Student: How does a minibinder grip a surface where exposed leucines and methionines lie among charged and polar side chains? That is the problem posed by this site on a DUF3509 domain-containing protein from Pseudomonas.

The target sequence is: MNLLLKSLTRTFQGIYNVNTERQPDRLTIVCEDLDGNVIAVRVFSDGQLRNRLLVMQVMLDLERSLLRARESLCSQSKPAPDNPCA

The starting binder is: AKLSKKAFRKLLKKHLAIVKKKIAKQWKKIDRFMKKVPGFPPPPPFDDPEEQEKLHKKLQKMNPPDQQKLERMFMILYRLKLEYRALRALLR

Predicted structure:
């Protein structure tokens, strides 16, 4: 999980903030734009966190969703530094 | 030494486009593989906890060779994304 979170944060550095909130029974990932607007939220139970396939699929899909949102921002003529288009 | 900075950057941009296409193809391969697993539904909205739990349980029931193949397909995708980021860094 930590490597996937670091990868996601680095991909969107300067565009989105990727925060994690740890509760006793779950992990919540919150992605916000620089104005504090929530772009995406994902929640994992502890059982789900142990499922490597689920975690990989959800986190890769989250990245894809953020890239789609980033492309919409690019069409608004506000360029993002170091944004991969994958 | 014979390539100008402009020509070198153009070659990097071509390779970046190739890697981007490989990433899209890898997602299509993953999607096709998951559709071949009997009773495996399309990926759910990942912001829906009930649908995510259904996917969790279905992935747990997948036989081990299919689990291993899907894991390799995701690792290929992750390696391609690392290559993409490295090429972007060179284009700075």

Tutor: It has to cover the greasy groups while leaving polar ones a partner or access to water. All structures and binding outcomes here are computed, not measured. Each design is compared with the working design, initially the starting binder, and its replacements are kept only if predicted binding improves.

Student: Take W27Q, D47I and Y84W together. In the first helix, binder W27 rests on target L60, D61 and R64. Loop residue D47 grazes target V41 and R42, and Y84 in the third helix grazes target A86.

Tutor: Predicted binding is about unchanged. Q27 only brushes target R64, I47 meets target V58, and W84 finds no steady partner. The pose shifts and binder F46 loses contacts, so gains and losses may cancel.

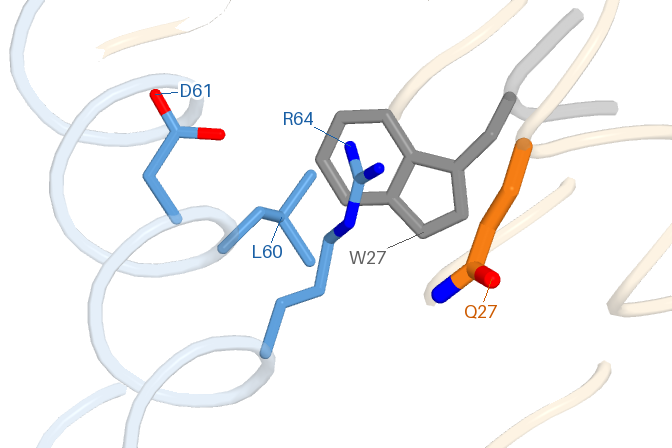
W27Q near target L60, D61 and R64, with the old side chain gray, the new one orange and target residues blue. These views use one predicted model apiece and draw its polar contacts as dashes; the text counts only contacts that most of the models share.

Student: What about P43L? This binder loop proline has no steady target contact.

Tutor: The predicted effect is neutral. Leucine just reaches target Q57 and R64, probably burying too little surface to matter.

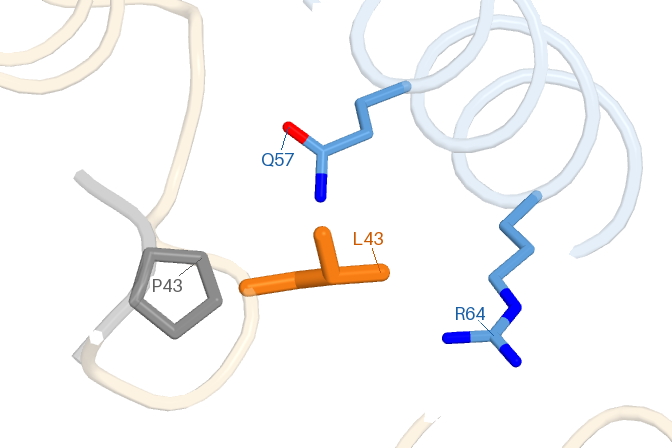
P43L with target Q57 and R64.

Student: In the second helix, binder Q52 hydrogen-bonds to target Q48 and the backbone of V43, and leans on L54. What does Q52R do?

Tutor: That design is predicted to bind much more weakly. Arginine touches target V58, but the hydrogen bonds are gone and its charge sits close to target R42. A neutral amide, able both to donate and to accept hydrogen bonds, seems better suited to this spot.

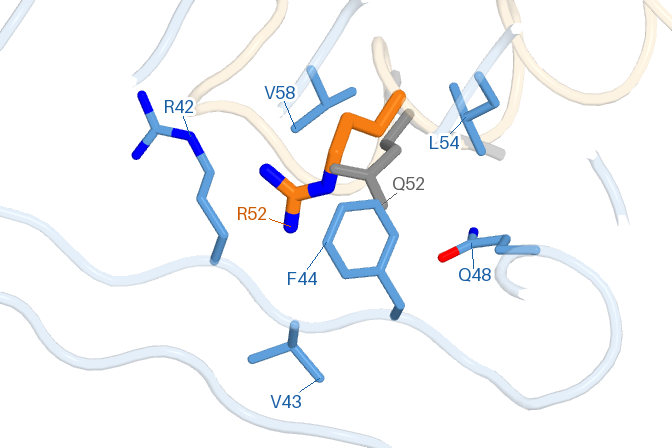
Q52R among target R42, V43, F44, Q48, L54 and V58.

Student: Binder L70, in the third helix, lies against target L53. How does L70R fare?

Tutor: The modelled interaction gets weaker. Arginine still touches L53 and adds a hydrogen bond to target Q57, but that may not repay the cost of bringing a charge against a hydrophobic patch.

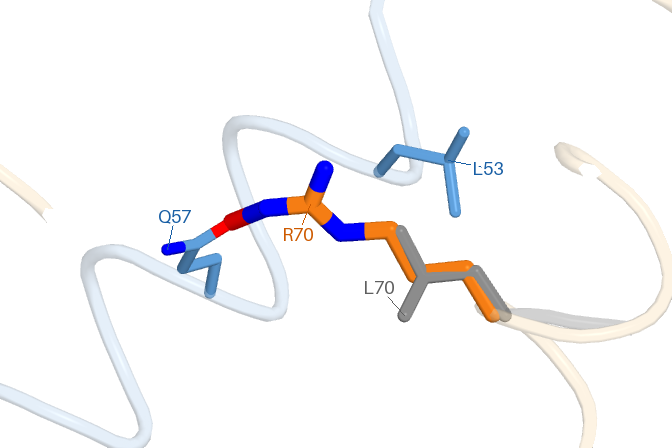
L70R beside target L53 and Q57.

Student: Consider H56S, Q60N and F74Y. Binder H56 touches target Q48, N51 and L54 and hydrogen-bonds to N51, which binder Q60 only grazes. Binder F74 covers target L53, M56, Q57 and L60.

Tutor: Expected affinity stays about level. S56 keeps the hydrogen bonding to target N51, and N60 joins in. Y74 retains the ring's contacts and hydrogen-bonds to target Q57. The set probably preserves what matters, but the extra bonds bring no evident net gain.

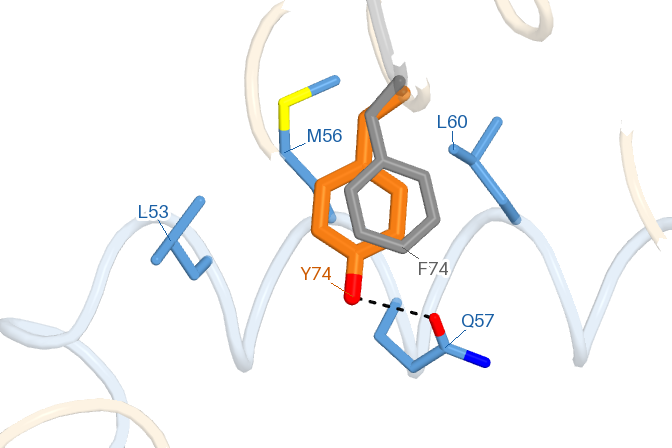
F74Y with target L53, M56, Q57 and L60.

Student: Farther along the third helix, binder R85 hydrogen-bonds to target S7. What happens with R85A?

Tutor: Predicted binding is stronger, and R85A enters the working design. Alanine nestles against target R10, while binder M75 and Y78 gain contact with target L3. Removing a long, positive side chain near R10 plausibly lets the helix settle closer, outweighing the lost hydrogen bond.

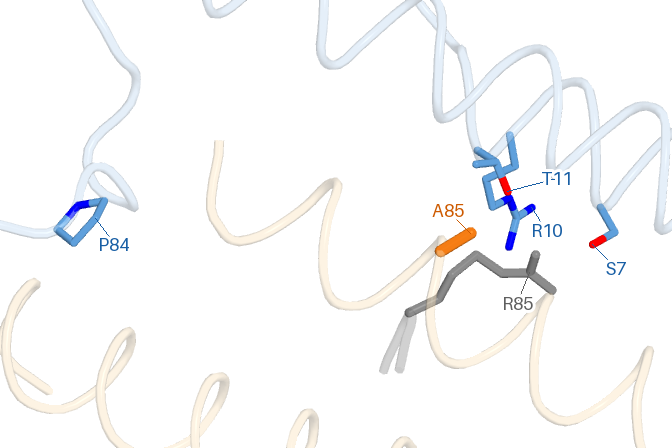
R85A with target S7, R10, T11 and P84.

Student: Nearby, binder L82 now sits against target K6, S7 and R10. What about L82K?

Tutor: The predicted effect is strongly negative. Lysine makes no steady target contact, and binder M75 loses target L3. Leucine can lie along the hydrocarbon stems of K6 and R10, whereas lysine is probably repelled by their charged tips.

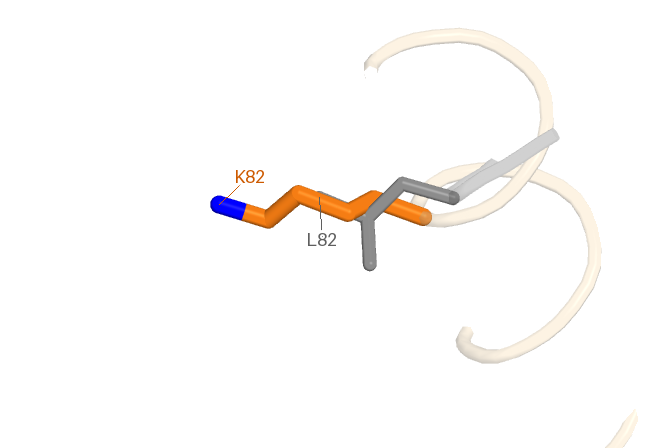
L82K, with the old binder laid onto the new pose.

Student: And the opposite charge in place of that leucine, L82D?

Tutor: It is expected to reduce affinity, though less than lysine does. Aspartate forms a salt bridge with target R10 but gives up the leucine's packing. Nonpolar contact seems to be worth more here than charge pairing.

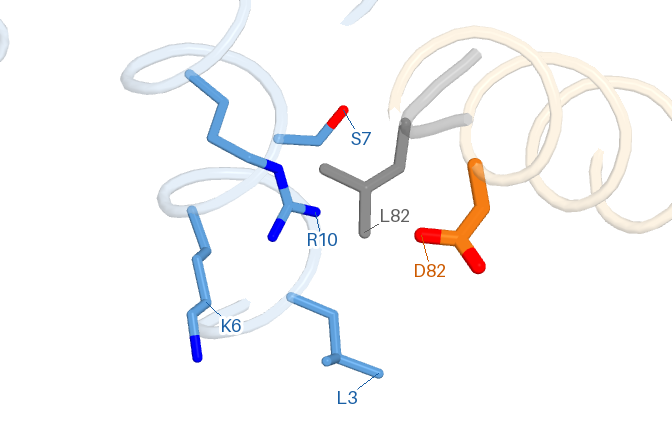
L82D with target L3, K6, S7 and R10.

Student: In the second helix, binder L59 touches target L53 and L54. What does L59W give?

Tutor: Much weaker predicted binding. Tryptophan contacts target L53 and Q57 but leaves L54, and binder M75 and Y78 lose target L3. The ring may be too bulky, disturbing how the whole binder sits.

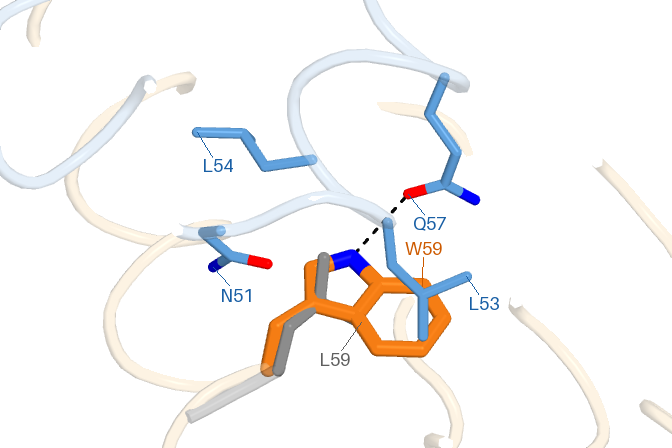
L59W with target N51, L53, L54 and Q57.

Student: Binder Q67, in the third helix, also touches target L53. How about Q67L?

Tutor: The modelled interaction is about as strong as before. Leucine keeps that contact, suggesting that either side chain serves. The salt bridge from binder E71 to target R52 disappears with no evident net cost.

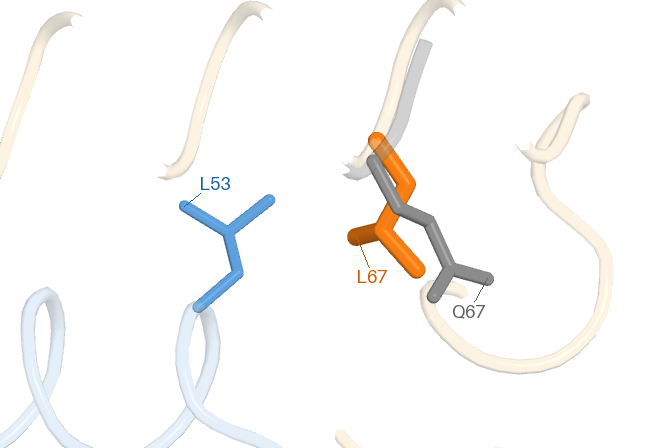
Q67L next to target L53.

Student: Binder Y78 spans target L3, L4, M56 and L60, and hydrogen-bonds to the backbone of M56 and L60. What follows from Y78Q?

Tutor: Predicted binding is far weaker. Glutamine only skims L3, L4 and M56, and binder M75 loses its hold on target L3 and M56. Tyrosine probably suits this place because its ring fills a hydrophobic gap between target helices while its hydroxyl reaches the backbone.

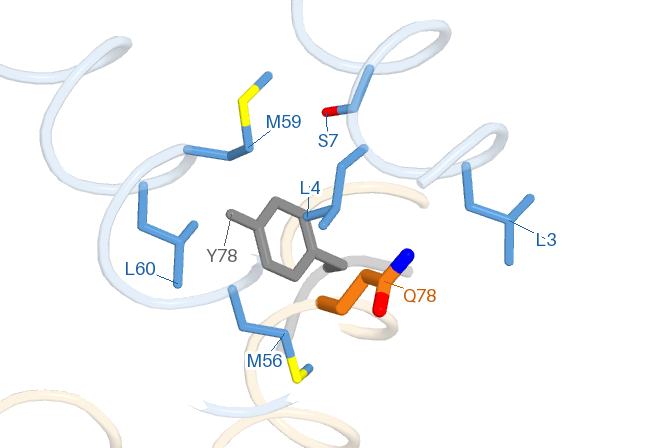
Y78Q with target L3, L4, S7, M56, M59 and L60.

Student: Suppose we combine L70I, F74S and A85E. Binder L70 touches target L53, F74 covers target L53, M56, Q57 and L60, and A85 meets target R10.

Tutor: The combination is expected to reduce affinity sharply. I70 keeps L53 and E85 touches target R10 and T11, but S74 retains only M56. Losing the ring's hydrophobic cover is a likely cause, although no replacement is tested alone.

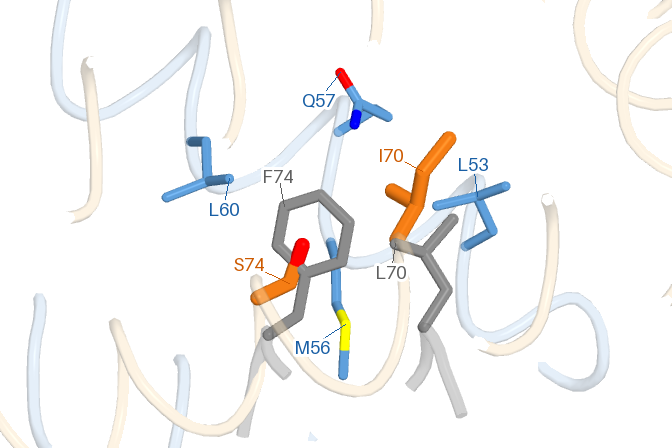
F74S and L70I with target L53, M56, Q57 and L60.

Student: What about P44I, F46Y and E71R? In the binder loop, P44 grazes target D61, while F46 rests on target Q57, V58 and D61, its backbone hydrogen-bonding to D61. Binder E71 touches target R52 and L53, forming a salt bridge with R52.

Tutor: The predicted effect is negative. I44 brushes target Q57. Y46 adds contact with target R42 and a hydrogen bond to Q57, but loses the backbone bond. R71 keeps only L53. Reversing the charge beside target R52 may hurt, but so may the altered loop.

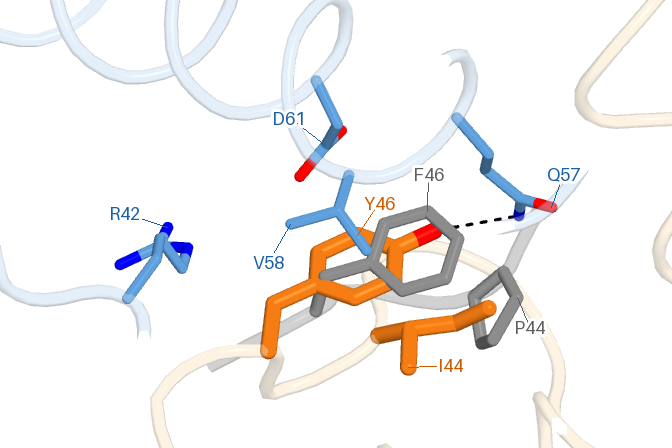
F46Y and P44I with target R42, Q57, V58 and D61.

Student: Now take F46L, D47S and A89N. Binder F46 has those same contacts, D47 grazes target R42, and A89 in the third helix has no steady partner.

Tutor: This design is predicted to bind more tightly, so all three join R85A in the working design. L46 preserves the phenylalanine's contacts, and S47 lightly touches target R42 and D61. N89 hydrogen-bonds to target Q13 and the backbone of R10, while binder R92 gains a bond to the Q13 backbone. That new polar anchoring could explain the gain, but the credit belongs to the set.

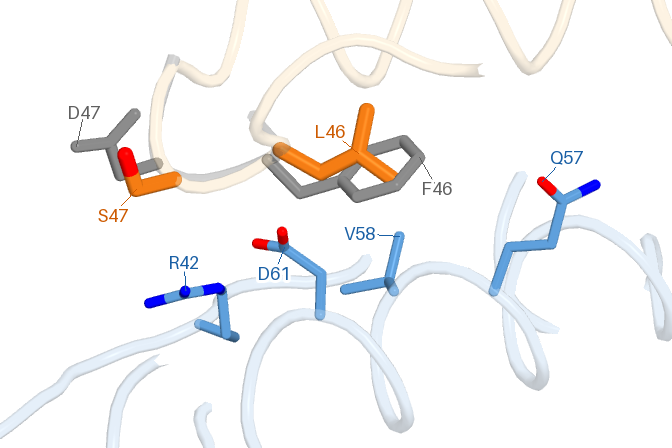
F46L and D47S with target R42, Q57, V58 and D61.

Student: Binder L16, in the first helix, makes no steady target contact. What does L16K do?

Tutor: Predicted binding hardly moves. Lysine makes none either, so this position probably lies outside the interface.

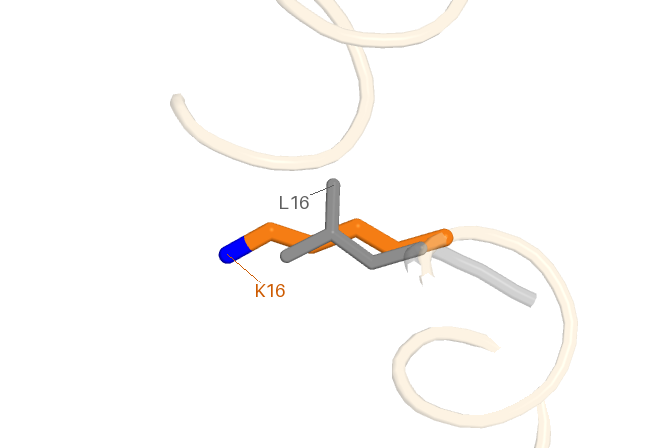
L16K on the binder.

Student: Binder K81 lies against target L60 and forms a salt bridge with target E63. What about K81E?

Tutor: The modelled interaction gets much weaker. Glutamate keeps L60 and pairs with target R64, but sits close to the negative E63. Binder Y78 also loses target L3 and its hydrogen bond to the L60 backbone. Repulsion may be unsettling the neighboring contacts.

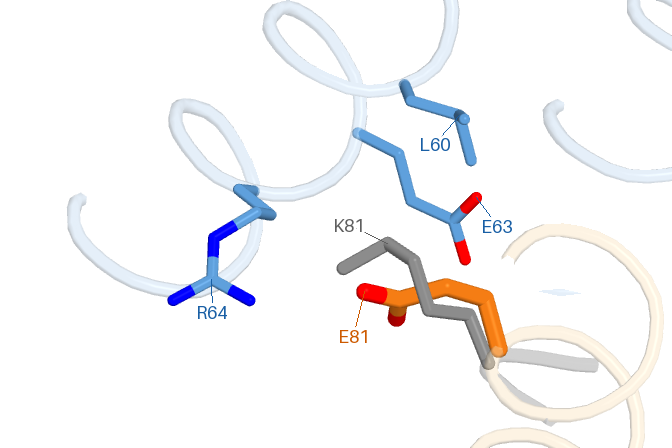
K81E with target L60, E63 and R64, the old binder laid onto the new pose.

Student: Consider M34H, L59I and L82K together. Binder M34 has no steady contact at this stage, L59 touches target L53 and L54, and L82 lies along target K6, S7 and R10.

Tutor: The design is predicted to bind more weakly. H34 grazes target Q57, I59 keeps both leucine contacts, and K82 again has no steady partner. L82K is the likeliest cause, given its effect alone, though the contacts don't explain why the loss is smaller here.

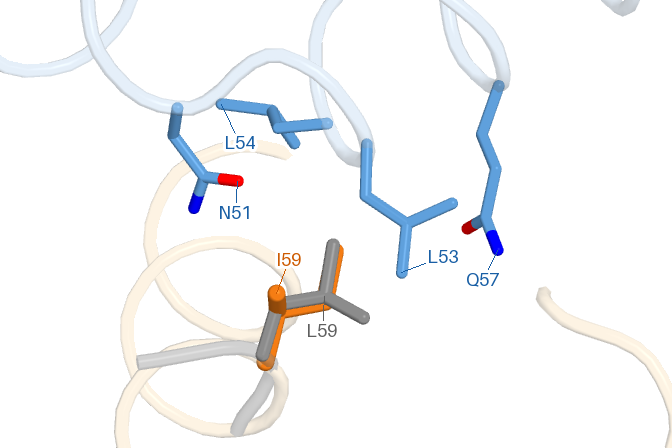
L59I with target N51, L53, L54 and Q57.

Student: Return to binder K81, with its contact on target L60 and salt bridge to E63. How does K81L fare?

Tutor: Expected affinity is essentially unchanged. Leucine rests against target E63, with no salt bridge. That bridge therefore looks dispensable, and the trouble with glutamate more likely comes from introducing a negative charge.

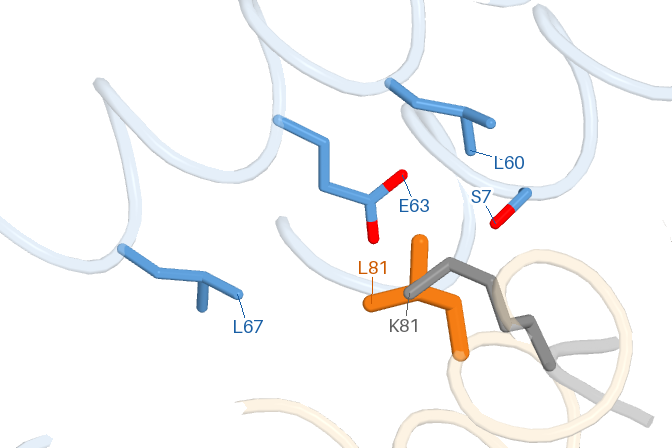
K81L with target S7, L60, E63 and L67.

Student: What about L70T, F74W and R92A? Binder L70 touches target L53, and F74 covers target L53, M56 and L60. Binder R92 hydrogen-bonds to the backbone of target Q13 and sits near the like charge of target R70.

Tutor: The predicted effect is large and negative. T70 still touches L53, W74 contacts target M56, Q57 and L60 but leaves L53, and A92 has no steady partner. Thinner cover over L53 may be responsible, though the lost hydrogen bond could contribute too.

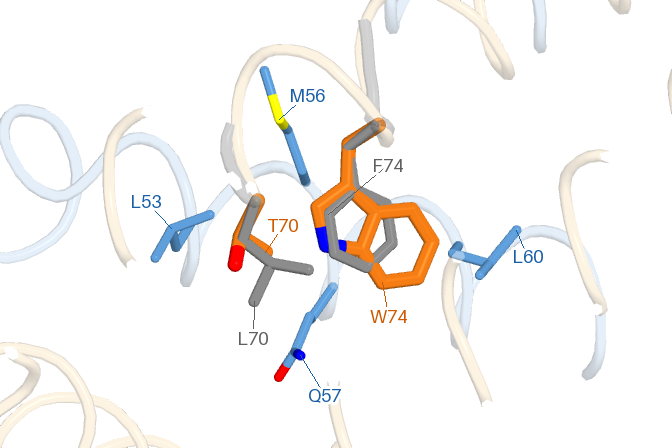
F74W and L70T with target L53, M56, Q57 and L60.

Student: Which design comes out best overall?

Tutor: The one carrying F46L, D47S, R85A and A89N. It is predicted to bind much more tightly than the starting binder, and its interface is modelled with confidence.

Its sequence is: AKLSKKAFRKLLKKHLAIVKKKIAKQWKKIDRFMKKVPGFPPPPPLSDPEEQEKLHKKLQKMNPPDQQKLERMFMILYRLKLEYAALRNLLR

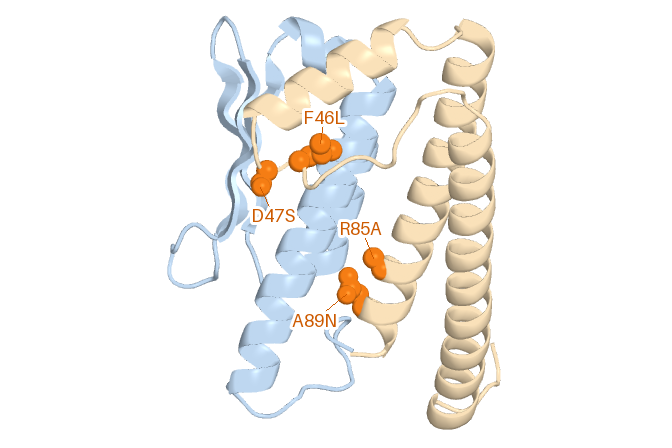
The final complex, with the target pale blue, the binder pale orange and side chains that differ from the start as orange spheres.

Student: So what does this target want from a binder?

Tutor: The predictions favor well-fitted hydrophobic cover over target L3, L4, L53, L54, M56 and L60. On the binder, that means tyrosine at 78, a medium aliphatic side chain at 59, leucine at 70 and probably a phenylalanine-sized ring at 74. Leucine at 82 suits the stems of target K6 and R10, and alanine at 85 does better than arginine.

Around that core, they favor neutral hydrogen bonding from binder Q52 to target V43 and Q48. Binder N89 reaching target R10 and Q13 is favored as part of a set with L46 and S47 in the loop.

They argue against a positive charge at binder 52 or 70, either charge at 82, a negative charge at 81, tryptophan at 59 and losing the ring at 78. A new hydrogen bond or salt bridge is not expected to help much if it costs packing or brings like charges together.